# Notebook: a three-helix-face minibinder against hypoxanthine phosphoribosyltransferase

The target is hypoxanthine phosphoribosyltransferase from Blepharisma stoltei, an enzyme that salvages purine bases for nucleotide synthesis. The chain modelled here may be one domain of it.

Target sequence: MERQGDYVYIEDGAYTSANLLCIPEKYKAYIDLVFISKGQIEDRILRLAETLTSESKTRSIALIVILRGAFRFAKDLVDGIDRACYKEQFVYTIDFIRARSYVGQTQHDIILEGLDALDLEGKEVVIVEDLVDSGNTLSRVASIIREKNPASLKICVLIYKRNPENTRIVPDHIGFSVPNEWIIGYHTDYNNYFRDLPHICLLNDAGKEEFRTK

The site centers on a target helix carrying Phe71, Arg72, Ala74, Lys75, Val78 and Asp82. Beside it lie strand residues Leu67, Tyr92 to Phe96, Arg98 and Glu113, and loop residues Arg68, Gly114, His187, Asn192 and Arg195. It therefore combines a greasy center (Phe71, Phe96, Val78) with a strongly basic rim.

The binder is a 71-residue helical minibinder. Its first two helices make most of the contacts, and the end of its fourth helix touches Phe96 and Arg98.

Starting binder sequence: SRVLQRFLTFVLKDDEAFDLFYRHEEAREQGSPEVEVLRAQLKALFERFLRANGIEVTDENRAIVENFLRQ

Co-folded model of the target and the binder:
Amino acid sequence: MERQGDYVYIEDGAYTSANLLCIPEKYKAYIDLVFISKGQIEDRILRLAETLTSESKTRSIALIVILRGAFRFAKDLVDGIDRACYKEQFVYTIDFIRARSYVGQTQHDIILEGLDALDLEGKEVVIVEDLVDSGNTLSRVASIIREKNPASLKICVLIYKRNPENTRIVPDHIGFSVPNEWIIGYHTDYNNYFRDLPHICLLNDAGKEEFRTK
Amino acid sequence: SRVLQRFLTFVLKDDEAFDLFYRHEEAREQGSPEVEVLRAQLKALFERFLRANGIEVTDENRAIVENFLRQ
Repeated sequence: MERQGDYVYIEDGAYTSANLLCIPEKYKAYIDLVFISKGQIEDRILRLAETLTSESKTRSIALIVILRGAFRFAKDLVDGIDRACYKEQFVYTIDFIRARSYVGQTQHDIILEGLDALDLEGKEVVIVEDLVDSGNTLSRVASIIREKNPASLKICVLIYKRNPENTRIVPDHIGFSVPNEWIIGYHTDYNNYFRDLPHICLLNDAGKEEFRTK
Repeated sequence: SRVLQRFLTFVLKDDEAFDLFYRHEEAREQGSPEVEVLRAQLKALFERFLRANGIEVTDENRAIVENFLRQ
């Protein structure tokens, strides 16, 4: 596991006490420790946007956003691209694809929607995902996109979870490398709660109990 | 489609459209009946987007967003 790279590495056990940051009152009982503050997230995304634009050879990228989780990250990323390229000729396109589990049959598979119809030949393609855990979804999406003969394919993720079971995907651009913990905030959730928490946090045991699956 | 890509860029950059689309995707994943109301609202938003951008509202354009929202 690489501890130093072109991303912010959050060490195991390295947290900020939530008491030192602005936490919504409704969540205070469930958050003791913060991995990444809102300000760090915002600044890192601006830097990622600069990286994507500076490395582009055609001055054009096709963003493939994986719904639903990457929607906020994609918004902040394109705002960063617009900022970085305000005085330049740079173009991007956006397509959304969906990944969902197939349930109710004899097997549990990932179903990808919106990908087959895309014309990506000869384009600089960037897959946008908010969090990589197992890497299974990204591996499938990347494989299909490679078959469409893009000029290049890069994977940009905001959060790379150091999950030892992920043997398939190392993204090209990582915002933050974090411990293998259940994280919440910045549109990541626990059972649909905590999406509006502005920081990326560790959910404490009280929160795991209170918001357990109904 | 180029029209759909322009609409999705608008959705990503407009806070109200962003929230509406996110709620649609959440309802869709959960199998919630709310998804039908949210889809109707998104289709109406798309037609307003077309008019605001001088693009004719045609059966073809309606089908493009309908198919996208249902996939």

Structures and outcomes alike are computed, not measured: each effect comes from comparing how a structure prediction model rates the interfaces. The starting binder is the first reference.

## 1. R6E + F18Y

Binder Arg6, on helix 1, has no steady target contact. Phe18, on helix 2, packs against the target's Phe71, Arg72, Lys75 and His187. The candidate is a poorer predicted binder, so the reference stays. Tyr18 keeps Phe71 and Lys75 but loses Arg72 and His187, while Glu6 still touches nothing. The thinner packing around position 18 may contribute, though the paired mutation leaves this unproven.

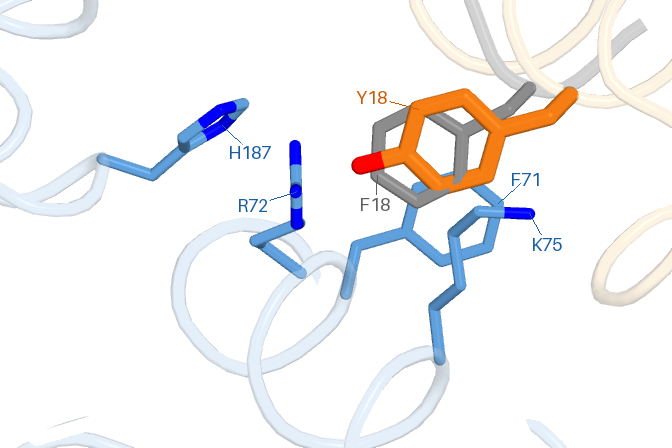
F18Y in close-up, with the old side chain gray, the new one orange and target residues Phe71, Arg72, Lys75 and His187 blue. Here and below, any dashes link polar atoms that lie close in one sampled model; some don't hold up in repeat predictions, and the text doesn't count them.

## 2. F18L + Y22L

Both mutations fall on binder helix 2. Phe18 has the contacts described above; Tyr22 hydrogen-bonds to target Arg68 and packs on Arg68, Phe71, His187 and Arg195. The model expects this candidate to be a weaker binder, and the reference is kept. Leu18 retains only Phe71 and Lys75, and Leu22 only Phe71. Leucine offers neither an aromatic ring nor a polar group, which probably suits the basic rim poorly.

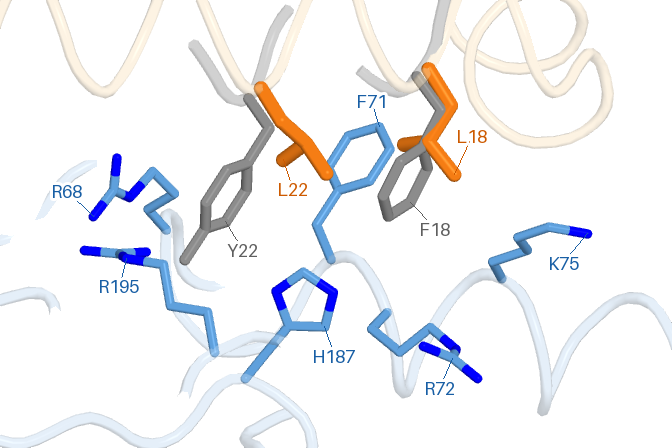
F18L and Y22L beside target residues Arg68, Phe71, Arg72, Lys75, His187 and Arg195.

## 3. K13H + E26T + F68Y

Binder Lys13 forms a salt bridge with target Asp82, a hydrogen bond to Tyr92 and a backbone hydrogen bond to Lys75. Glu26 forms salt bridges with Arg68 and Arg195, and Phe68 packs on Phe96. This candidate is predicted to bind worse; the reference does not change. His13 keeps hydrogen bonds to Asp82 and Tyr92, Thr26 holds only Arg68, and Tyr68 trades its packing for a hydrogen bond to the backbone of Phe96. Weaker charge pairing is a likely factor, but the three mutations cannot be separated.

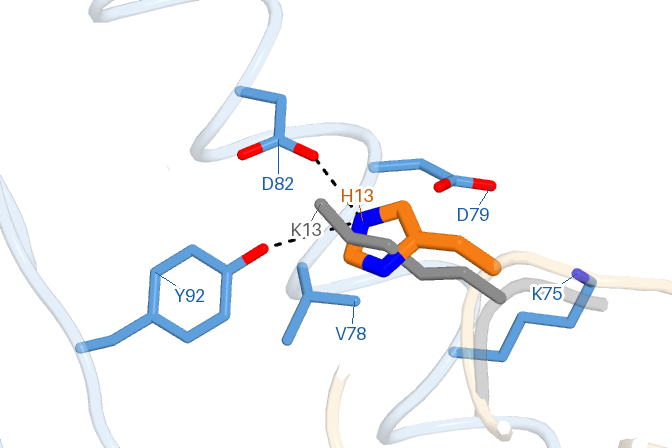
K13H beside target residues Lys75, Val78, Asp79, Asp82 and Tyr92.

## 4. K43A + V65L + N67R

Binder Lys43 sits on helix 3, and Val65 and Asn67 on helix 4. None has a steady target contact. Predicted binding is essentially unchanged, and the reference stays. The replacements also touch nothing, although Glu25 loses its packing on target Leu67 and Arg98. Positions this far from the target probably have little direct say in binding.

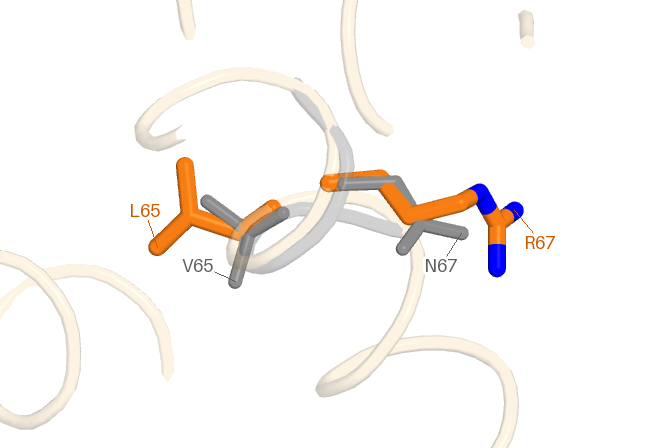
N67R and V65L, with no target residue close enough to be drawn.

## 5. H24D + E26Y

On binder helix 2, His24 only grazes target Arg98, while Glu26 pairs with Arg68 and Arg195. By the model, the candidate is about as likely to bind as the reference, which is retained. Asp24 makes no steady contact. Tyr26 now hydrogen-bonds to the target's Tyr27 and Asp196 as the binder shifts, and Gln5 moves from Thr93 and Asp95 to Phe96. Tyrosine's new polar contacts may offset the lost salt bridges.

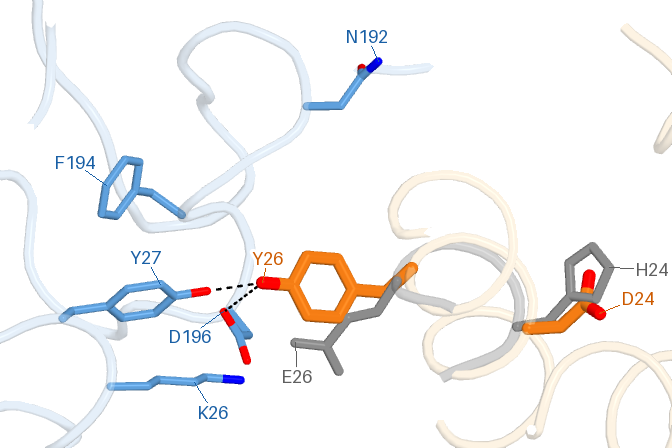
E26Y and H24D, with the old binder laid onto the new pose, beside target residues Lys26, Tyr27, Asn192, Phe194 and Asp196.

## 6. L12K + K13Y

Binder Leu12 is buried in the greasy center, packing on target Phe71, Ala74, Lys75, Val78 and Phe96. Its neighbor Lys13 holds Asp82 and Tyr92. The mutations are predicted to impair binding severely, so the reference stands. The model no longer places the binder with confidence, leaving no new contacts to interpret. A charged lysine is a poor match for a greasy pocket, and Tyr13 cannot replace the salt bridge to Asp82; either could be responsible.

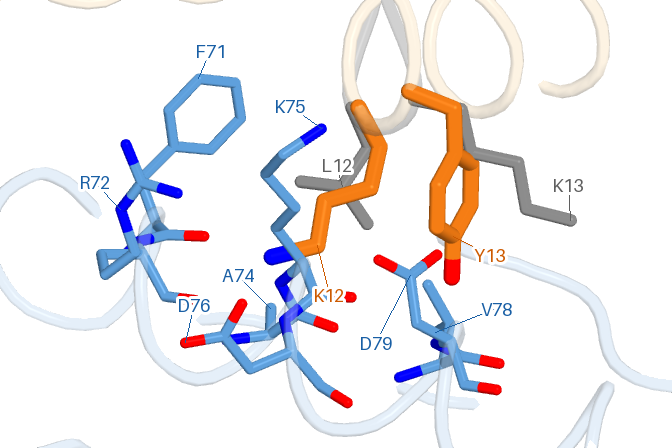
L12K and K13Y, laid onto the earlier design's pose, beside target residues Phe71, Arg72, Ala74, Lys75, Asp76, Val78 and Asp79.

## 7. E26H + L69F

Binder Glu26 pairs with target Arg68 and Arg195; Leu69, on helix 4, only grazes Arg98. The candidate is predicted to bind about equally well, and the reference remains. His26 has no steady contact, and Phe69 makes only a marginal one with Arg68. The binder shifts, and Glu25 gains a salt bridge with Arg68. That neighboring acid may cover for the lost one.

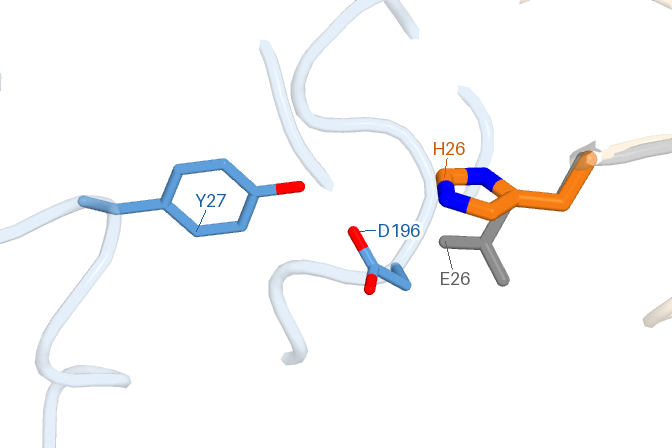
E26H, with the old binder laid onto the new pose, beside target residues Tyr27 and Asp196.

## 8. E25R + E26M

Two adjacent acids on binder helix 2 are replaced. Glu25 packs on target Leu67, Arg68 and Arg98 and forms a salt bridge with Arg98; Glu26 pairs with Arg68 and Arg195. This is a much poorer predicted binder, and the reference is unchanged. Arg25 hydrogen-bonds to the backbone of Arg68 but lies near Arg195, a like charge. Met26 packs on Arg195 and Asp196. Losing two negative charges while adding a positive one probably works against this basic rim.

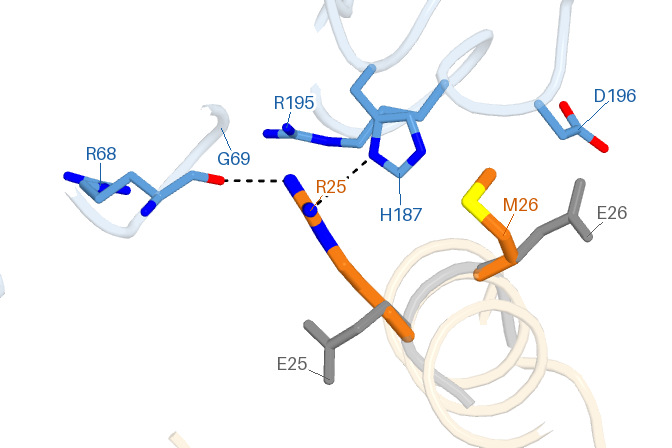
E25R and E26M, with the old binder laid onto the new pose, beside target residues Arg68, Gly69, His187, Arg195 and Asp196.

## 9. D15E + F18L + E25D

Binder Asp15 forms a salt bridge with target Lys75, Phe18 packs around Phe71, and Glu25 pairs with Arg98. The combination is predicted to impair binding, and the reference is kept. Glu15 preserves its salt bridge. Leu18 again loses Arg72 and His187, while the shorter Asp25 pairs with Arg68 instead of Arg98. Reduced packing at position 18 is a plausible contributor, but the share of each mutation is unknown.

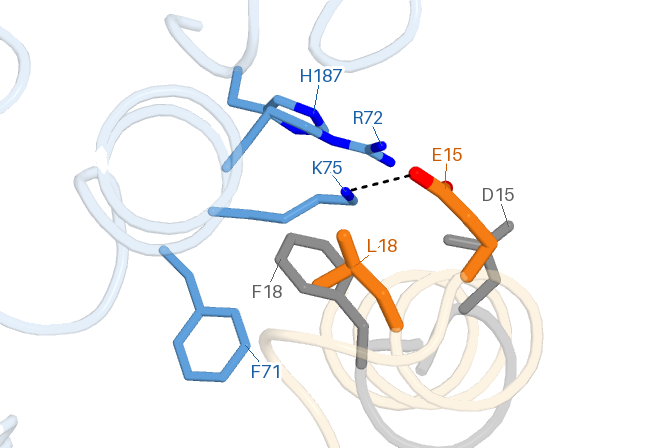
F18L and D15E beside target residues Phe71, Arg72, Lys75 and His187.

## 10. T9Y + Q71H

Binder Thr9 packs on target Ile94, and the backbone of Gln71, at the chain's end, hydrogen-bonds to Arg98. No real change in binding is predicted; the reference holds. Tyr9 still packs on Ile94, whereas His71 merely skims Arg68, Arg98 and Arg100. The binder shifts, and Leu12 loses Val78. The backbone hydrogen bond at position 71 therefore seems dispensable in this setting.

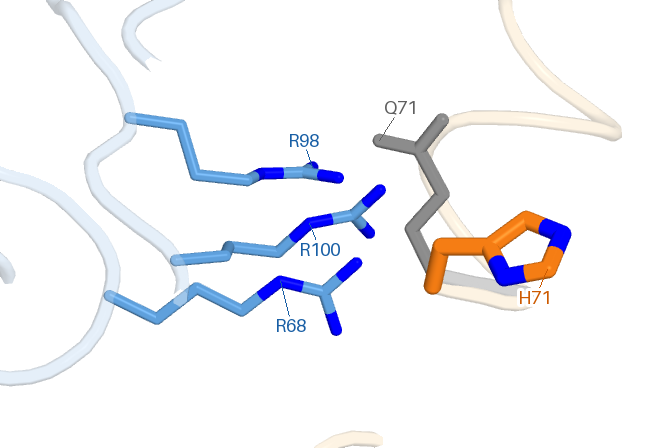
Q71H, with the old binder laid onto the new pose, beside target residues Arg68, Arg98 and Arg100.

## 11. D14G + E25A

Binder Asp14, in the loop between helices 1 and 2, only brushes target Lys75. Glu25 packs on Leu67, Arg68 and Arg98 and pairs with Arg98. The candidate rates about level with the reference as a predicted binder, so nothing is carried forward. Gly14 makes a backbone hydrogen bond to Lys75, and Ala25 still packs on Arg68. The new bond may compensate for the missing salt bridge, but the contacts do not settle it.

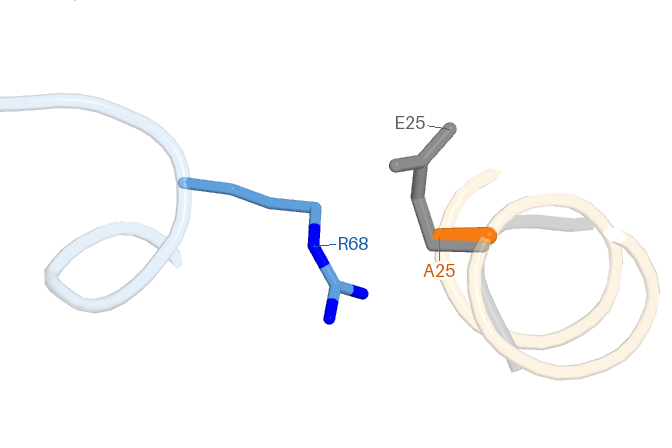
E25A, with the old binder laid onto the new pose, beside target residue Arg68.

## 12. L12D + K13I

Leu12 and Lys13 of the binder are again the sites, with the greasy and charged contacts already described. The model considers this candidate far less likely to bind, and the reference stays. Once more, no trustworthy placement emerges. Asp12 would bring a charge into a mostly greasy pocket, even with target Lys75 nearby, and Ile13 cannot pair with Asp82. Both losses are credible causes.

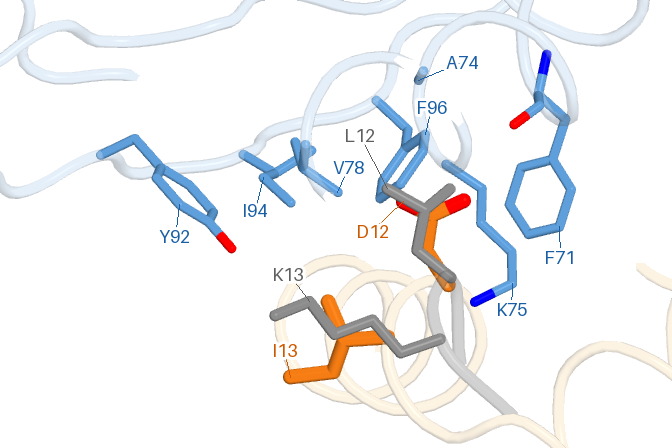
L12D and K13I beside target residues Phe71, Ala74, Lys75, Val78, Tyr92, Ile94 and Phe96.

## 13. Q5F + L8V + Y22V

Binder Gln5 packs on target Thr93 and Asp95 and hydrogen-bonds to Asp95. Leu8 packs on Phe96, and Tyr22 spans Arg68, Phe71, His187 and Arg195. Predicted binding falls sharply, and the reference is retained. Phe5 packs on Leu67 and Phe96, and Val8 on Phe71 and Phe96, but Val22 scarcely reaches His187. Small, nonpolar valine probably leaves the basic rim around position 22 unsatisfied, though Q5F and L8V may also matter.

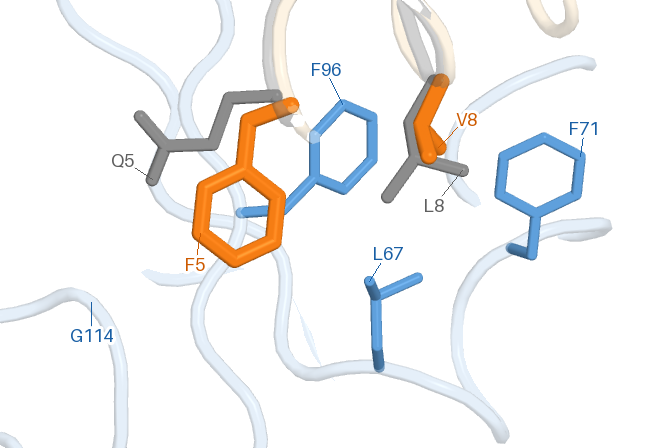
Q5F and L8V, with the old binder laid onto the new pose, beside target residues Leu67, Phe71, Phe96 and Gly114.

## 14. Y22F + E25W

Binder Tyr22 hydrogen-bonds to target Arg68 and packs on its neighbors; Glu25 pairs with Arg98. This candidate is a better predicted binder and becomes the reference, carrying both mutations. Phe22 packs on His187, Arg195 and Asp196, while Trp25 covers Arg68, Gly69 and Arg195. The added aromatic surface may outweigh the lost polar contacts. The mutations arrive together, so neither earns the credit alone.

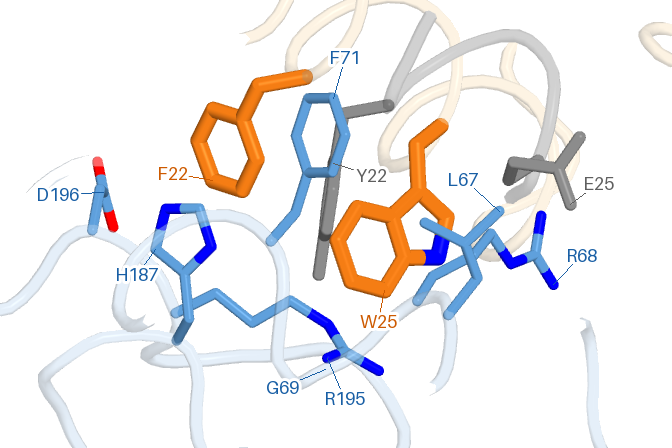
Y22F and E25W beside target residues Leu67, Arg68, Gly69, Phe71, His187, Arg195 and Asp196.

## 15. D14E + E29Q

In the new reference, binder Asp14 brushes target Lys75, and Glu29 forms a salt bridge with Arg68 and packs on Asn192. The mutations are expected to make a much weaker binder; the reference is unchanged. The binder settles in a different pose, where Glu14 grazes Arg68 and Gln29 hydrogen-bonds to Asp95. Neutral glutamine cannot form the salt bridge with Arg68, a likely part of the loss.

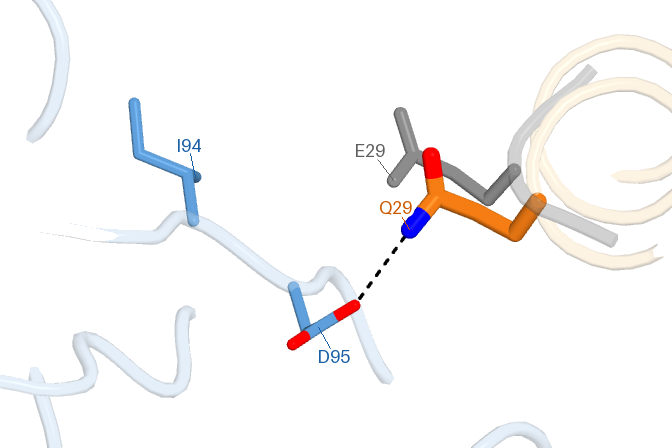
E29Q, with the old binder laid onto the new pose, beside target residues Ile94 and Asp95.

## 16. L8A + F22D

Binder Leu8 packs on target Phe96, and Phe22 on His187, Arg195 and Asp196. The pair is predicted to improve binding, so both mutations enter the reference. Ala8 packs on Ile94 and Phe96. Asp22 forms a salt bridge with Arg68, hydrogen-bonds to His187 and packs on Phe71, while Gln5 regains Thr93 and Asp95. A negative charge plausibly suits this basic rim, although the contribution of L8A is not isolated.

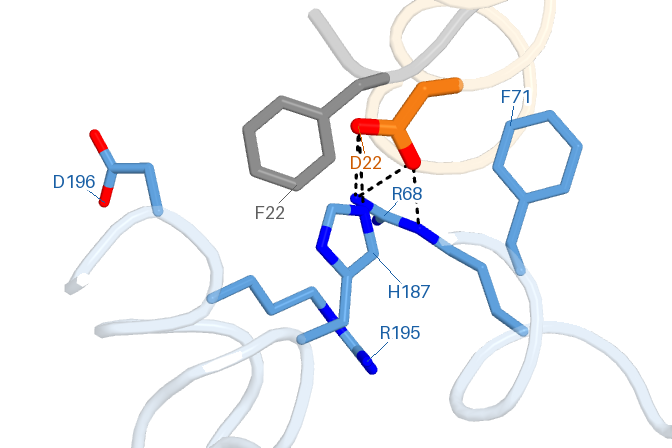
F22D beside target residues Arg68, Phe71, His187, Arg195 and Asp196.

## 17. F18Y + W25E + F49H

Binder Phe18 packs on target Phe71, Arg72 and Lys75, and Trp25 on Leu67, Arg68 and Arg98. Phe49, on helix 3, touches nothing. The model rates this candidate more likely to bind, and all three mutations are carried forward. Tyr18 keeps Phe71 and Lys75; Glu25, the original residue restored, packs on Arg68 and pairs with Arg98. His49 remains free of contact. The regained charge pairing may help, but the credit cannot be divided.

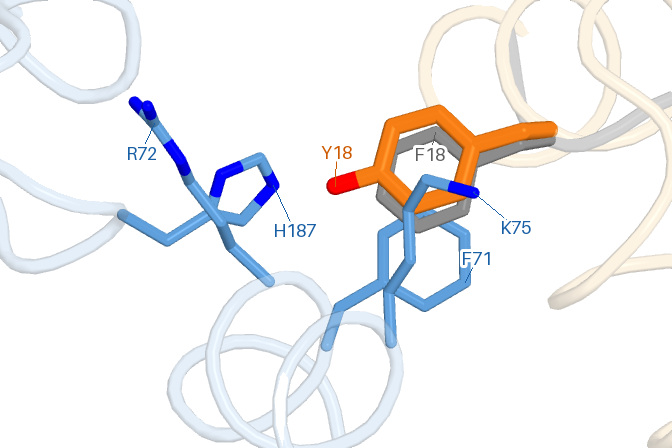
F18Y beside target residues Phe71, Arg72, Lys75 and His187.

## 18. E26R + R28S

Binder Glu26 forms a salt bridge with target Arg68. Arg28 packs on Arg98 despite their like charges. The outcome is a near tie in predicted binding, and the reference stays. Arg26 barely meets Arg68, Ser28 makes no steady contact, and the backbone of Gln71 gains a hydrogen bond to Arg100. Removing the like charge at position 28 may balance the lost salt bridge.

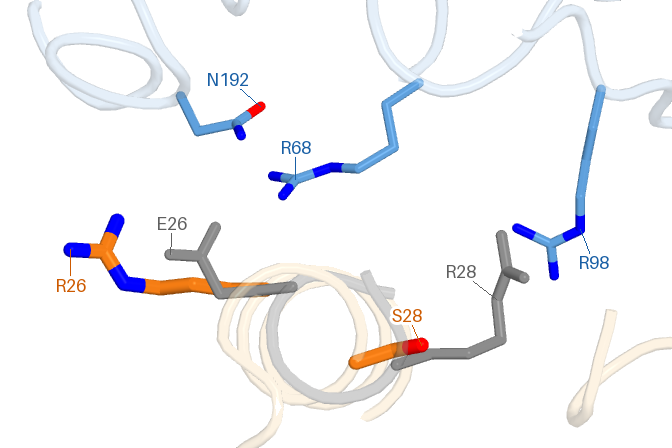
E26R and R28S beside target residues Arg68, Arg98 and Asn192.

## The final design

The overall best is the reference set by candidate 17. It differs from the starting binder by L8A, F18Y, Y22D and F49H, and is predicted to bind far better.

Final binder sequence: SRVLQRFATFVLKDDEAYDLFDRHEEAREQGSPEVEVLRAQLKALFERHLRANGIEVTDENRAIVENFLRQ

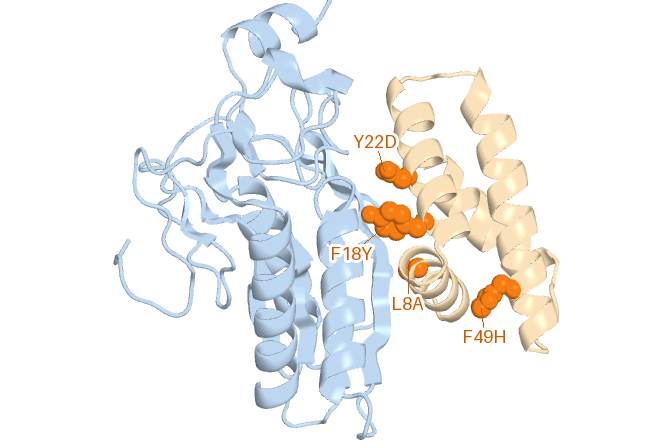
The whole final complex, with the target pale blue, the binder pale orange and the side chains that differ from the start shown as orange spheres.

## What this target wants from a binder

The predictions favor a greasy residue at binder position 12, set among target Phe71, Ala74, Lys75 and Phe96. Both charged replacements there fail badly, though each comes with a change at position 13. That neighbor is best kept as lysine, facing Asp82 and Tyr92: histidine, tyrosine and isoleucine all appear in poorer candidates, never alone.

Along helix 2, the basic rim favors acids. Asp22 can engage Arg68 and His187, whereas leucine and valine at that position accompany losses. Glu29 appears valuable for Arg68. Glu25 suits Arg98, but alanine and tryptophan are tolerated in some combinations, so an acid is not strictly required; arginine there is best avoided. Position 26 is more forgiving, since tyrosine, histidine and arginine each leave predictions about level.

Position 18 favors an aromatic residue against Phe71 and Lys75. Leucine accompanies losses twice, while tyrosine fares differently in different company. Near Phe96, Ala8 is compatible with the best design, and Phe68 is worth keeping, though its replacement is never tested alone. Gln5 fits Thr93 and Asp95, with phenylalanine a doubtful substitute. Residues far from the target offer no clear lesson: one such set changes nothing, and F49H joins a gain it cannot be shown to cause.